# Designing a minibinder against a carboxymuconolactone decarboxylase-like protein

A tryptophan is the most distinctive residue of this site, its broad indole ring offering both a hydrophobic face and a hydrogen-bond donor. It belongs to a largely helical patch on our target, a carboxymuconolactone decarboxylase-like domain-containing protein from Pseudomonadota. All structures and binding effects here are predicted by computation, not measured in a laboratory.

Target sequence: MLHFGHIAPEFAKLTDQVLFDQVWQRTKQLSARERSLITIASLITQARPEPLLFHLKKANDNKVSHEELAEVITHLAFYAGWPSAAAASTQLQTLITEDN

Starting binder, 64 residues: SEELIRELEESYRRVRTAMRRGEPVDPADSARLNEATRALANGDDPERASEVVAGMIAELIADQ

Predicted starting complex, target first:
Amino acid sequence: MLHFGHIAPEFAKLTDQVLFDQVWQRTKQLSARERSLITIASLITQARPEPLLFHLKKANDNKVSHEELAEVITHLAFYAGWPSAAAASTQLQTLITEDN
Amino acid sequence: SEELIRELEESYRRVRTAMRRGEPVDPADSARLNEATRALANGDDPERASEVVAGMIAELIADQ
């Protein structure tokens, strides 16, 4: 979230609303499931753990199973490297634990 | 190629141990793990490589 003194929360909110209310809704062009997969790949590769748990949960809501998410992490161990894959594995463990 | 798998497993085990203890992962172990994974994937038994890596990831996901 961007920080602009007294207007920072509103700027960040409008930015997120364009992403979630407009871009994510263009499902004819790319499904929500597909968008979740590429979003997770981007976050894992960037090693950004803070938003990753939210997007793992969103991917699960968009019909990406826990098993498929584990396979995404396995795949990305070869591309993003082990620190990123290991961090992602910990986040997926959190999701699986919360869903049980 | 068994020596490469053993080196991969040793590096993985050290990374896993640090993670389970909440300790920083030694960057040298991460680098060795990355290098061993890449070498194994380029070797003569890629099915074994994929199975070894998938098993390690599954173990990390199951850890508490």
């Amino acid at each position: 979230m961007l920080h602009f003194g007294h207007i920072a929360p509103e700027f960040a909110k409008l930015t997120d609303q364009v992403l979630f209310d407009q871009v994510w809704q263009r499902t004819k062009q790319l499904s929500a499931r597909e968008r979740s997969l590429i979003t997770i790949a981007s976050l894992i590769t960037q090693a950004r753990p803070e938003p990753l748990l939210f997007h793992l949960k969103k991917a699960n809501d968009n019909k990406v199973s826990h098993e498929e998410l584990a396979e995404v992490i396995t795949h990305l161990a070869f591309y993003a490297g082990w620190p990123s894959a290991a961090a992602a594995s910990t986040q997926l463990q959190t999701l699986i634990t919360e869903d049980n | 190629s068994e020596e490469l798998i053993r080196e991969l497993e040793e590096s993985y085990r050290r990374v896993r141990t640090a993670m389970r203890r909440g300790e920083p992962v030694d960057p040298a172990d991460s680098a060795r793990l990355n290098e061993a994974t890449r070498a194994l994937a380029n070797g003569d038994d890629p099915e074994r490589a994929s199975e070894v890596v998938a098993g390690m990831i599954a173990e990390l996901i199951a850890d508490q």

That tryptophan is the target's Trp82, which the binder's second and third helices approach together. Each trial mutates the binder and compares the result with the reference, meaning the best design so far, initially the starting sequence.

## Threonine in place of Leu60

With threonine at position 60, predicted binding strength shrinks sharply. Leu60, in the binder's third helix, rests against the target's Ala86 and Ser89, whereas the variant cannot be placed reliably. Threonine is shorter, more polar and less suited to a helix, so it probably fills this space poorly.

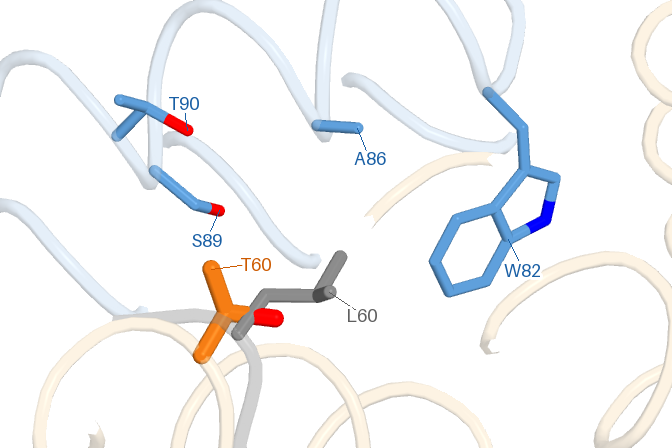
Threonine in place of Leu60 near the target's Ala86 and Ser89, with the old side chain gray, the new one orange and target residues blue. Throughout, dashed lines are the polar contacts of just the one model drawn; some don't hold up in repeat predictions, and the text doesn't count them.

## Tryptophan in place of Met19

Tryptophan at position 19 is computed to destabilize binding. Met19 reaches from the first helix to the target's Ala86, and the mutation leaves the binder's position uncertain. A rigid double ring may not fit where a flexible chain does.

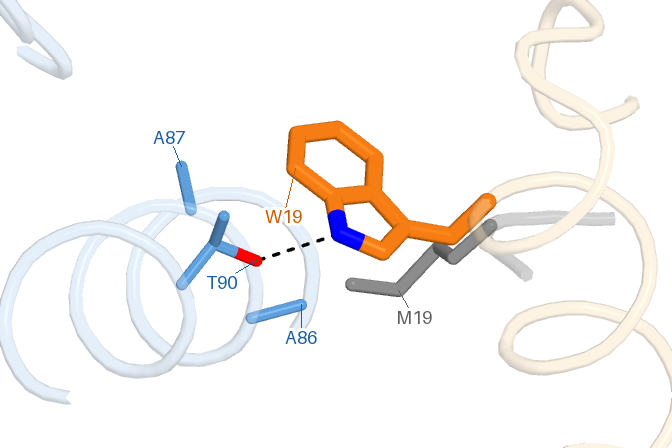
Tryptophan in place of Met19, with the target's Ala86, Ala87 and Thr90.

## Valine in place of Ala54

On this prediction, valine at position 54 would make binding much weaker. Ala54, in the third helix, only grazes the target's Thr74, and no dependable complex emerges with valine. Added bulk close to the backbone may crowd the approach or strain the helix.

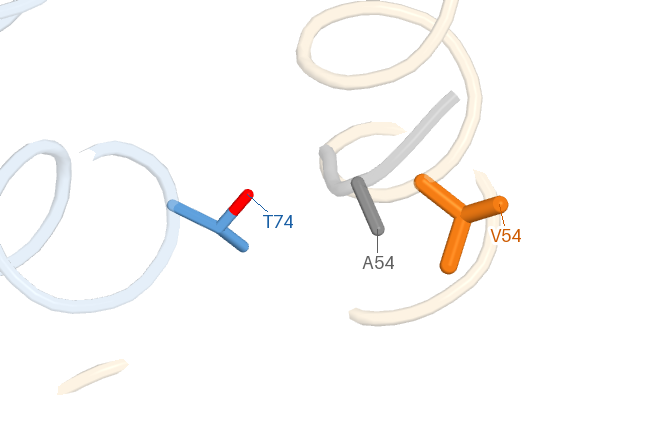
Valine in place of Ala54 beside the target's Thr74, overlaid on the earlier design's pose.

## Tyrosine in place of Ser30

Per the model, tyrosine at position 30 probably boosts affinity greatly. Ser30, in the second helix, meets only the target's Pro83, while tyrosine spans Trp82, Pro83 and Ala86. Aromatic rings sit well against proline and tryptophan, and this one plausibly covers nonpolar surface that serine leaves open. The variant becomes the reference.

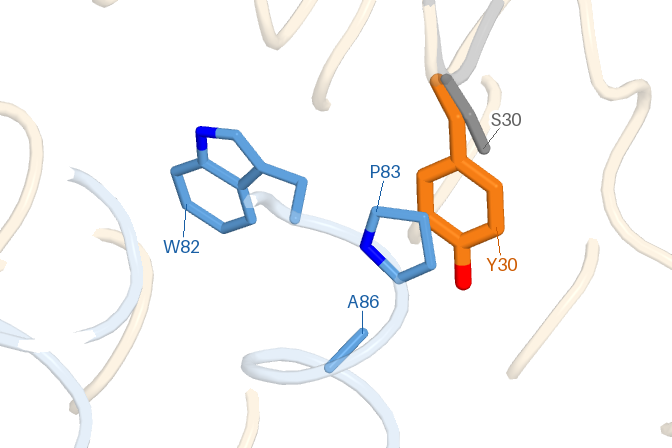
Tyrosine in place of Ser30, with the target's Trp82, Pro83 and Ala86.

## Aspartate in place of Tyr30, glycine in place of Ala49, leucine in place of Ala54

With Asp30, Gly49 and Leu54 together, the modelled binder falls far below the reference. Its placement is unreliable. Aspartate swaps the ring covering the target's Trp82, Pro83 and Ala86 for a charge, glycine may loosen the third helix near the target's Phe78, and leucine adds bulk by its Thr74. The trial cannot separate these effects.

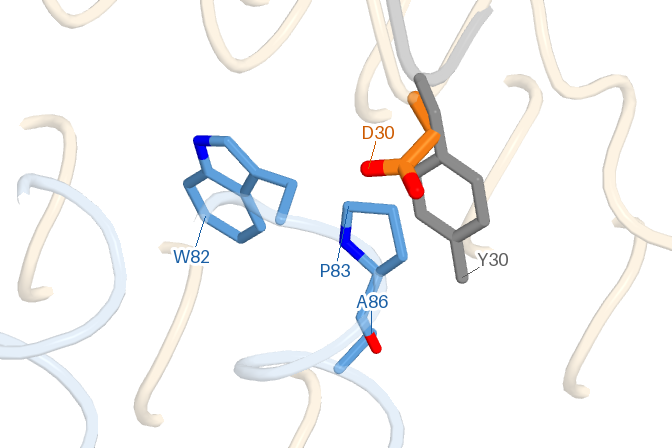
Aspartate in place of Tyr30 near the target's Trp82, Pro83 and Ala86, overlaid on the earlier design's pose.

## Tyrosine in place of Leu33

For the Tyr33 variant, computed binding strength drops steeply. Leu33, in the second helix, lies against the target's Trp82, but tyrosine yields no trustworthy arrangement. The space beside the indole may be too tight for another ring.

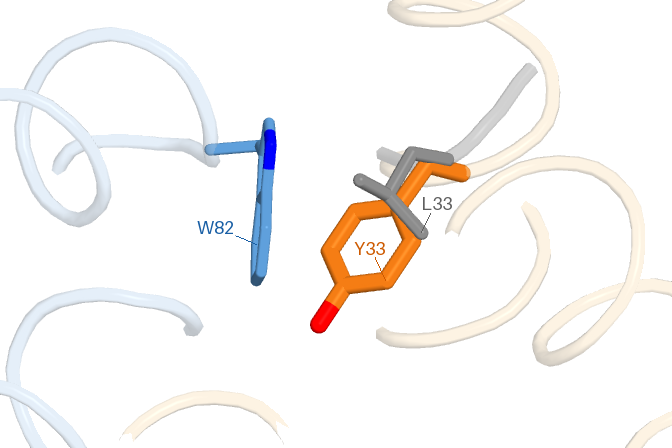
Tyrosine in place of Leu33, with the target's Trp82.

## Isoleucine in place of Thr37, tyrosine in place of Leu60, tryptophan in place of Ala62

The combination of Ile37, Tyr60 and Trp62 is predicted to be strongly destabilizing for binding. Thr37 touches the target's Phe78 and hydrogen-bonds to its Trp82, a bond that isoleucine's side chain cannot make. Large rings also replace Leu60, by the target's Ala86 and Ser89, and Ala62, at the fringe near its Gln93. The resulting complex is too uncertain to read, and no single mutation can be blamed.

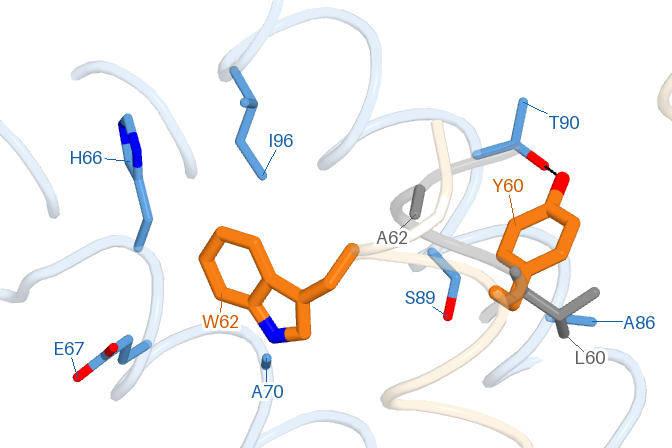
Tyrosine in place of Leu60 and tryptophan in place of Ala62, with target residues including Ala70, Ala86, Ser89 and Ile96.

## Serine in place of Ala62

By this calculation, serine at position 62 would leave binding about the same. Both residues merely brush the target's Gln93 from the end of the third helix, so a small hydroxyl probably has little to gain or disturb. The reference keeps alanine.

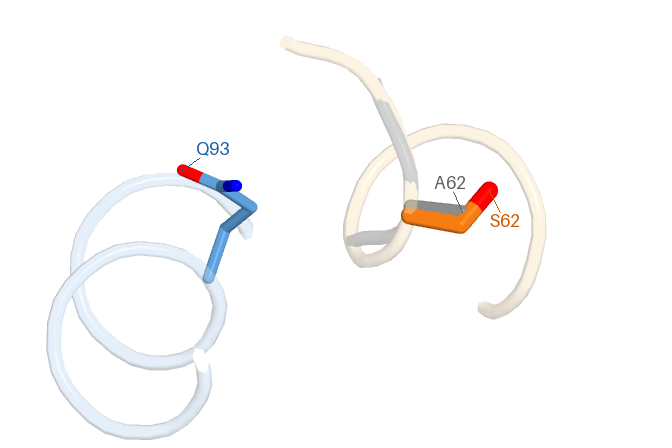
Serine in place of Ala62, with the target's Gln93.

## Phenylalanine in place of Tyr30, methionine in place of Leu33, aspartate in place of Asn34

According to the model, Phe30, Met33 and Asp34 together probably raise affinity. Phenylalanine keeps tyrosine's contacts with the target's Trp82, Pro83 and Ala86, suggesting that the hydroxyl is dispensable. Methionine still lies against Trp82, although the binder's Tyr12 loses touch with that residue.

Like asparagine, Asp34 contacts Trp82 and hydrogen-bonds to its backbone, and it now also meets the target's Gly81. That loop residue leads into a helix, whose exposed backbone amides could suit a negative charge. The gain belongs to the set, and all three mutations enter the reference.

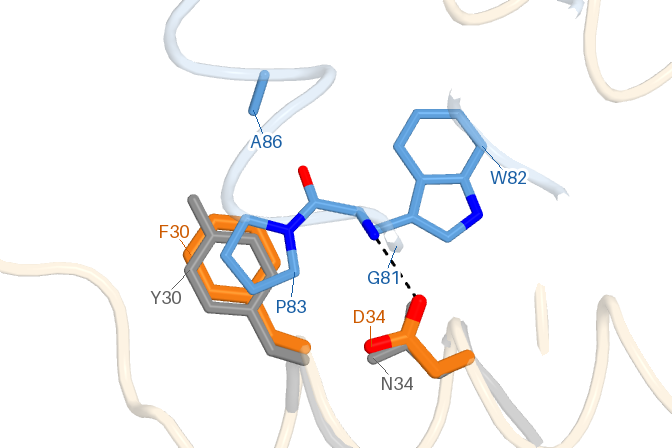
Phenylalanine in place of Tyr30 and aspartate in place of Asn34, with the target's Gly81, Trp82, Pro83 and Ala86.

## Valine in place of Ile61, serine in place of Ala62, glycine in place of Asp63

Carrying Val61, Ser62 and Gly63, the binder appears in the prediction to roughly match the reference. Valine keeps isoleucine's contacts with the target's Ser89 and Leu92 but gives up Ala70. Position 62 still skims the target's Gln93, while position 63, in the binder's tail, loses its backbone hydrogen bond to that residue. The lost contacts seem expendable in this combination, and the reference is unchanged.

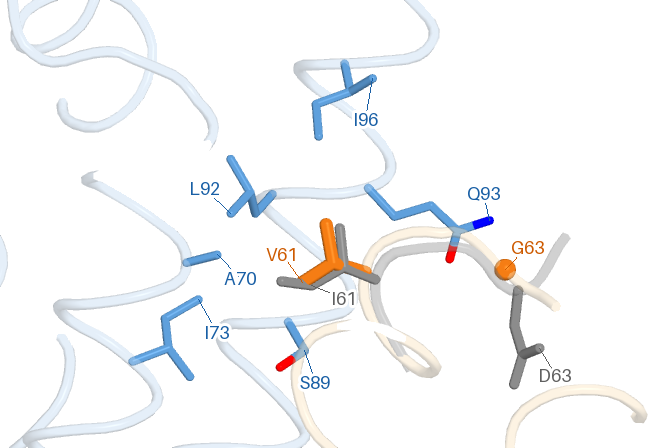
Valine in place of Ile61 and glycine in place of Asp63, with target residues including Ala70, Ser89, Leu92 and Gln93.

## Leucine in place of Met33

When leucine returns to position 33, predicted binding strength holds about steady. Either side chain nestles against the target's Trp82, and leucine restores the binder's Tyr12 contact with it. This suggests that the preceding gain comes mainly from Phe30, Asp34 or both. Methionine stays.

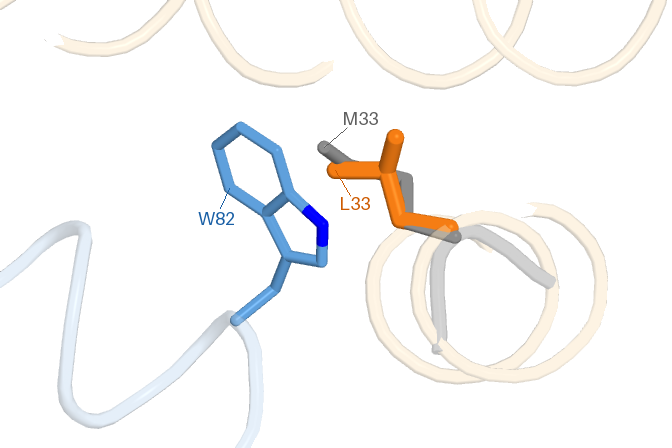
Leucine in place of Met33, with the target's Trp82.

## Isoleucine in place of Met33, aspartate in place of Val53, tyrosine in place of Ile57

Ile33, Asp53 and Tyr57 are jointly computed to destabilize binding severely. All three original residues touch the target's Trp82, with Val53 also meeting its Phe78, and Ile57 its Ile73 and Thr74. The variant finds no convincing position. Burying a charge or forcing a ring into this hydrophobic center could each be costly, but neither is tested alone.

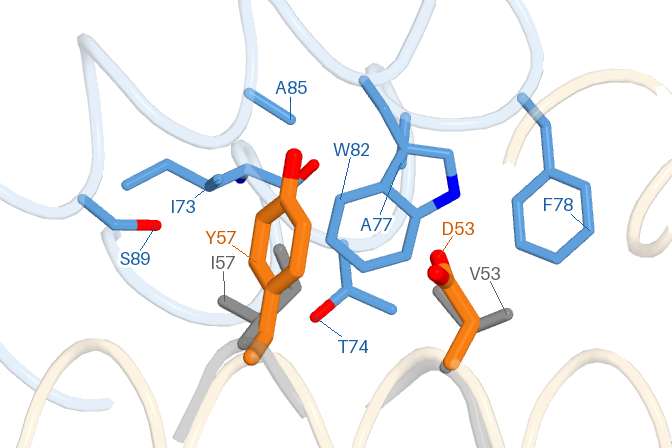
Aspartate in place of Val53 and tyrosine in place of Ile57, overlaid on the earlier design's pose, with target residues including Ile73, Phe78 and Trp82.

## Phenylalanine in place of Met33

On this prediction, phenylalanine at position 33 would weaken binding greatly. The ring still touches the target's Trp82, but the binder's Thr37 loses its hydrogen bond to that residue, Met56 loses contact with it, and Ala41 parts from the target's Phe78. Since tyrosine also fares badly here, the likely problem is a bulky ring displacing its neighbors.

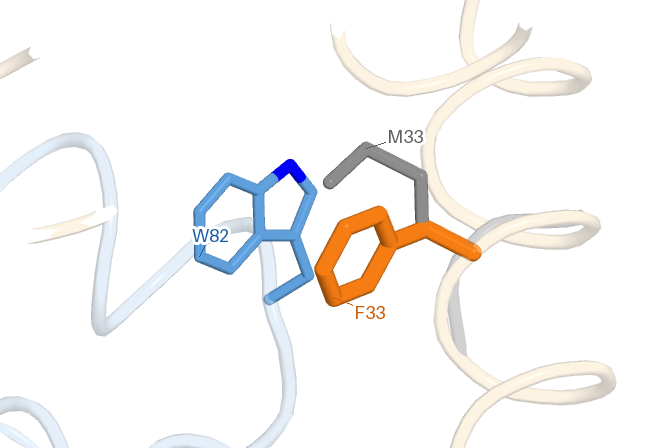
Phenylalanine in place of Met33, with the target's Trp82.

## Tryptophan in place of Met56

In the model, tryptophan at position 56 probably lowers affinity. Old and new side chains both reach the target's Trp82 from the third helix, so the contacts do not explain the decline. Methionine may simply adapt better to the space.

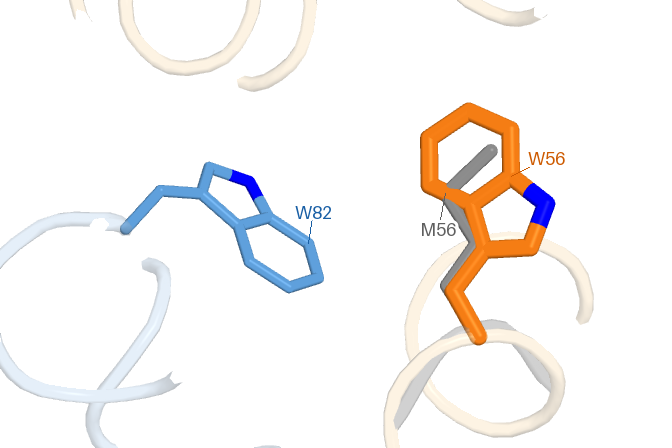
Tryptophan in place of Met56, with the target's Trp82.

## Leucine in place of Ile57

With Leu57, the binder is expected to underperform the reference by a wide margin. Leucine retains the contacts with the target's Ile73, Thr74 and Trp82 and adds Ala85, but the binder's Leu60 loses the target's Ser89. These changes hardly account for so large a drop. The two side chains differ only in branching, so exact shape seems to matter.

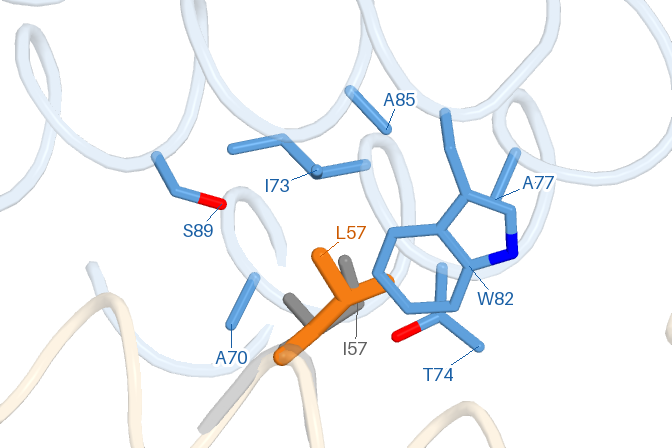
Leucine in place of Ile57, with target residues including Ile73, Thr74, Trp82 and Ala85.

## Asparagine in place of Ile61

For the Asn61 variant, modelled binding strength falls dramatically. Isoleucine sits among the target's Ala70, Ser89 and Leu92, whereas asparagine offers only a hydrogen bond to Ser89. That bond apparently cannot repay the lost hydrophobic contact, some of which valine preserves.

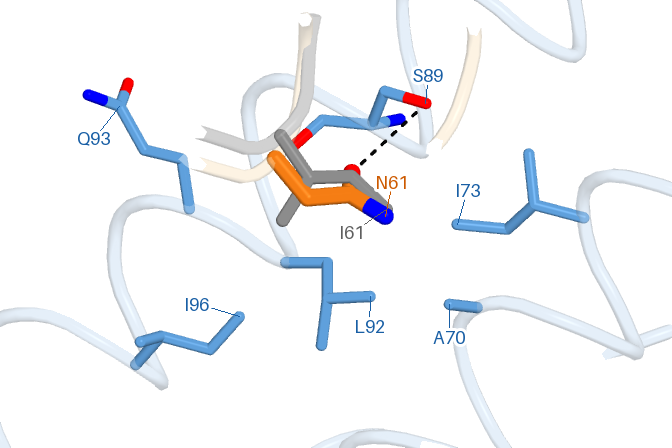
Asparagine in place of Ile61, with target residues including Ala70, Ser89 and Leu92.

## Leucine in place of Ala54

Leucine alone at position 54 is predicted to destabilize binding. It turns alanine's glancing contact with the target's Thr74 into a fuller one, so the contacts give no clear reason for the loss. Together with the valine result, this suggests that a small residue fits best.

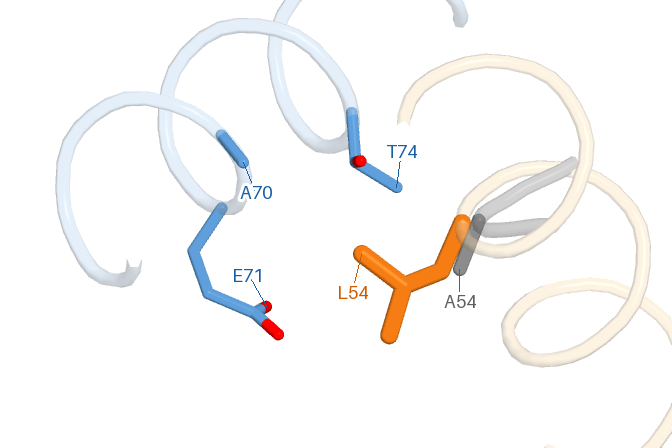
Leucine in place of Ala54, with the target's Ala70, Glu71 and Thr74.

## The final design

The best design has phenylalanine in place of Ser30, methionine in place of Leu33 and aspartate in place of Asn34. It is predicted to bind far better than the start, with a confidently modelled interface.

Final sequence: SEELIRELEESYRRVRTAMRRGEPVDPADFARMDEATRALANGDDPERASEVVAGMIAELIADQ

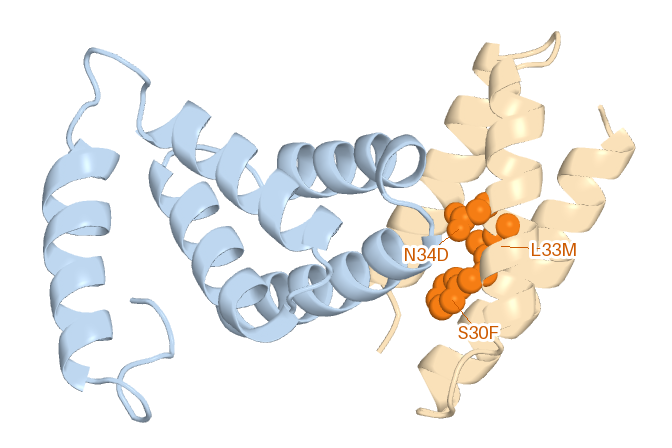
The final complex, with the target pale blue, the binder pale orange and side chains that differ from the start as orange spheres.

## What this target wants from a binder

The predictions favor an aromatic ring at binder position 30, covering the target's Trp82, Pro83 and Ala86. Around Trp82 they favor aliphatic side chains: leucine or methionine at 33, isoleucine at 57 and methionine at 56, alongside Val53. Asp34 and Thr37 supply hydrogen bonds, although, like Val53, neither is tested alone.

Further out, the preferred binder residues are methionine at 19, alanine at 54, leucine at 60 and isoleucine or perhaps valine at 61. Positions 62 and 63 appear to tolerate small replacements. The predictions argue against rings at 33, tryptophan at 19 or 56, extra bulk at 54, leucine at 57 and short polar residues at 60 or 61.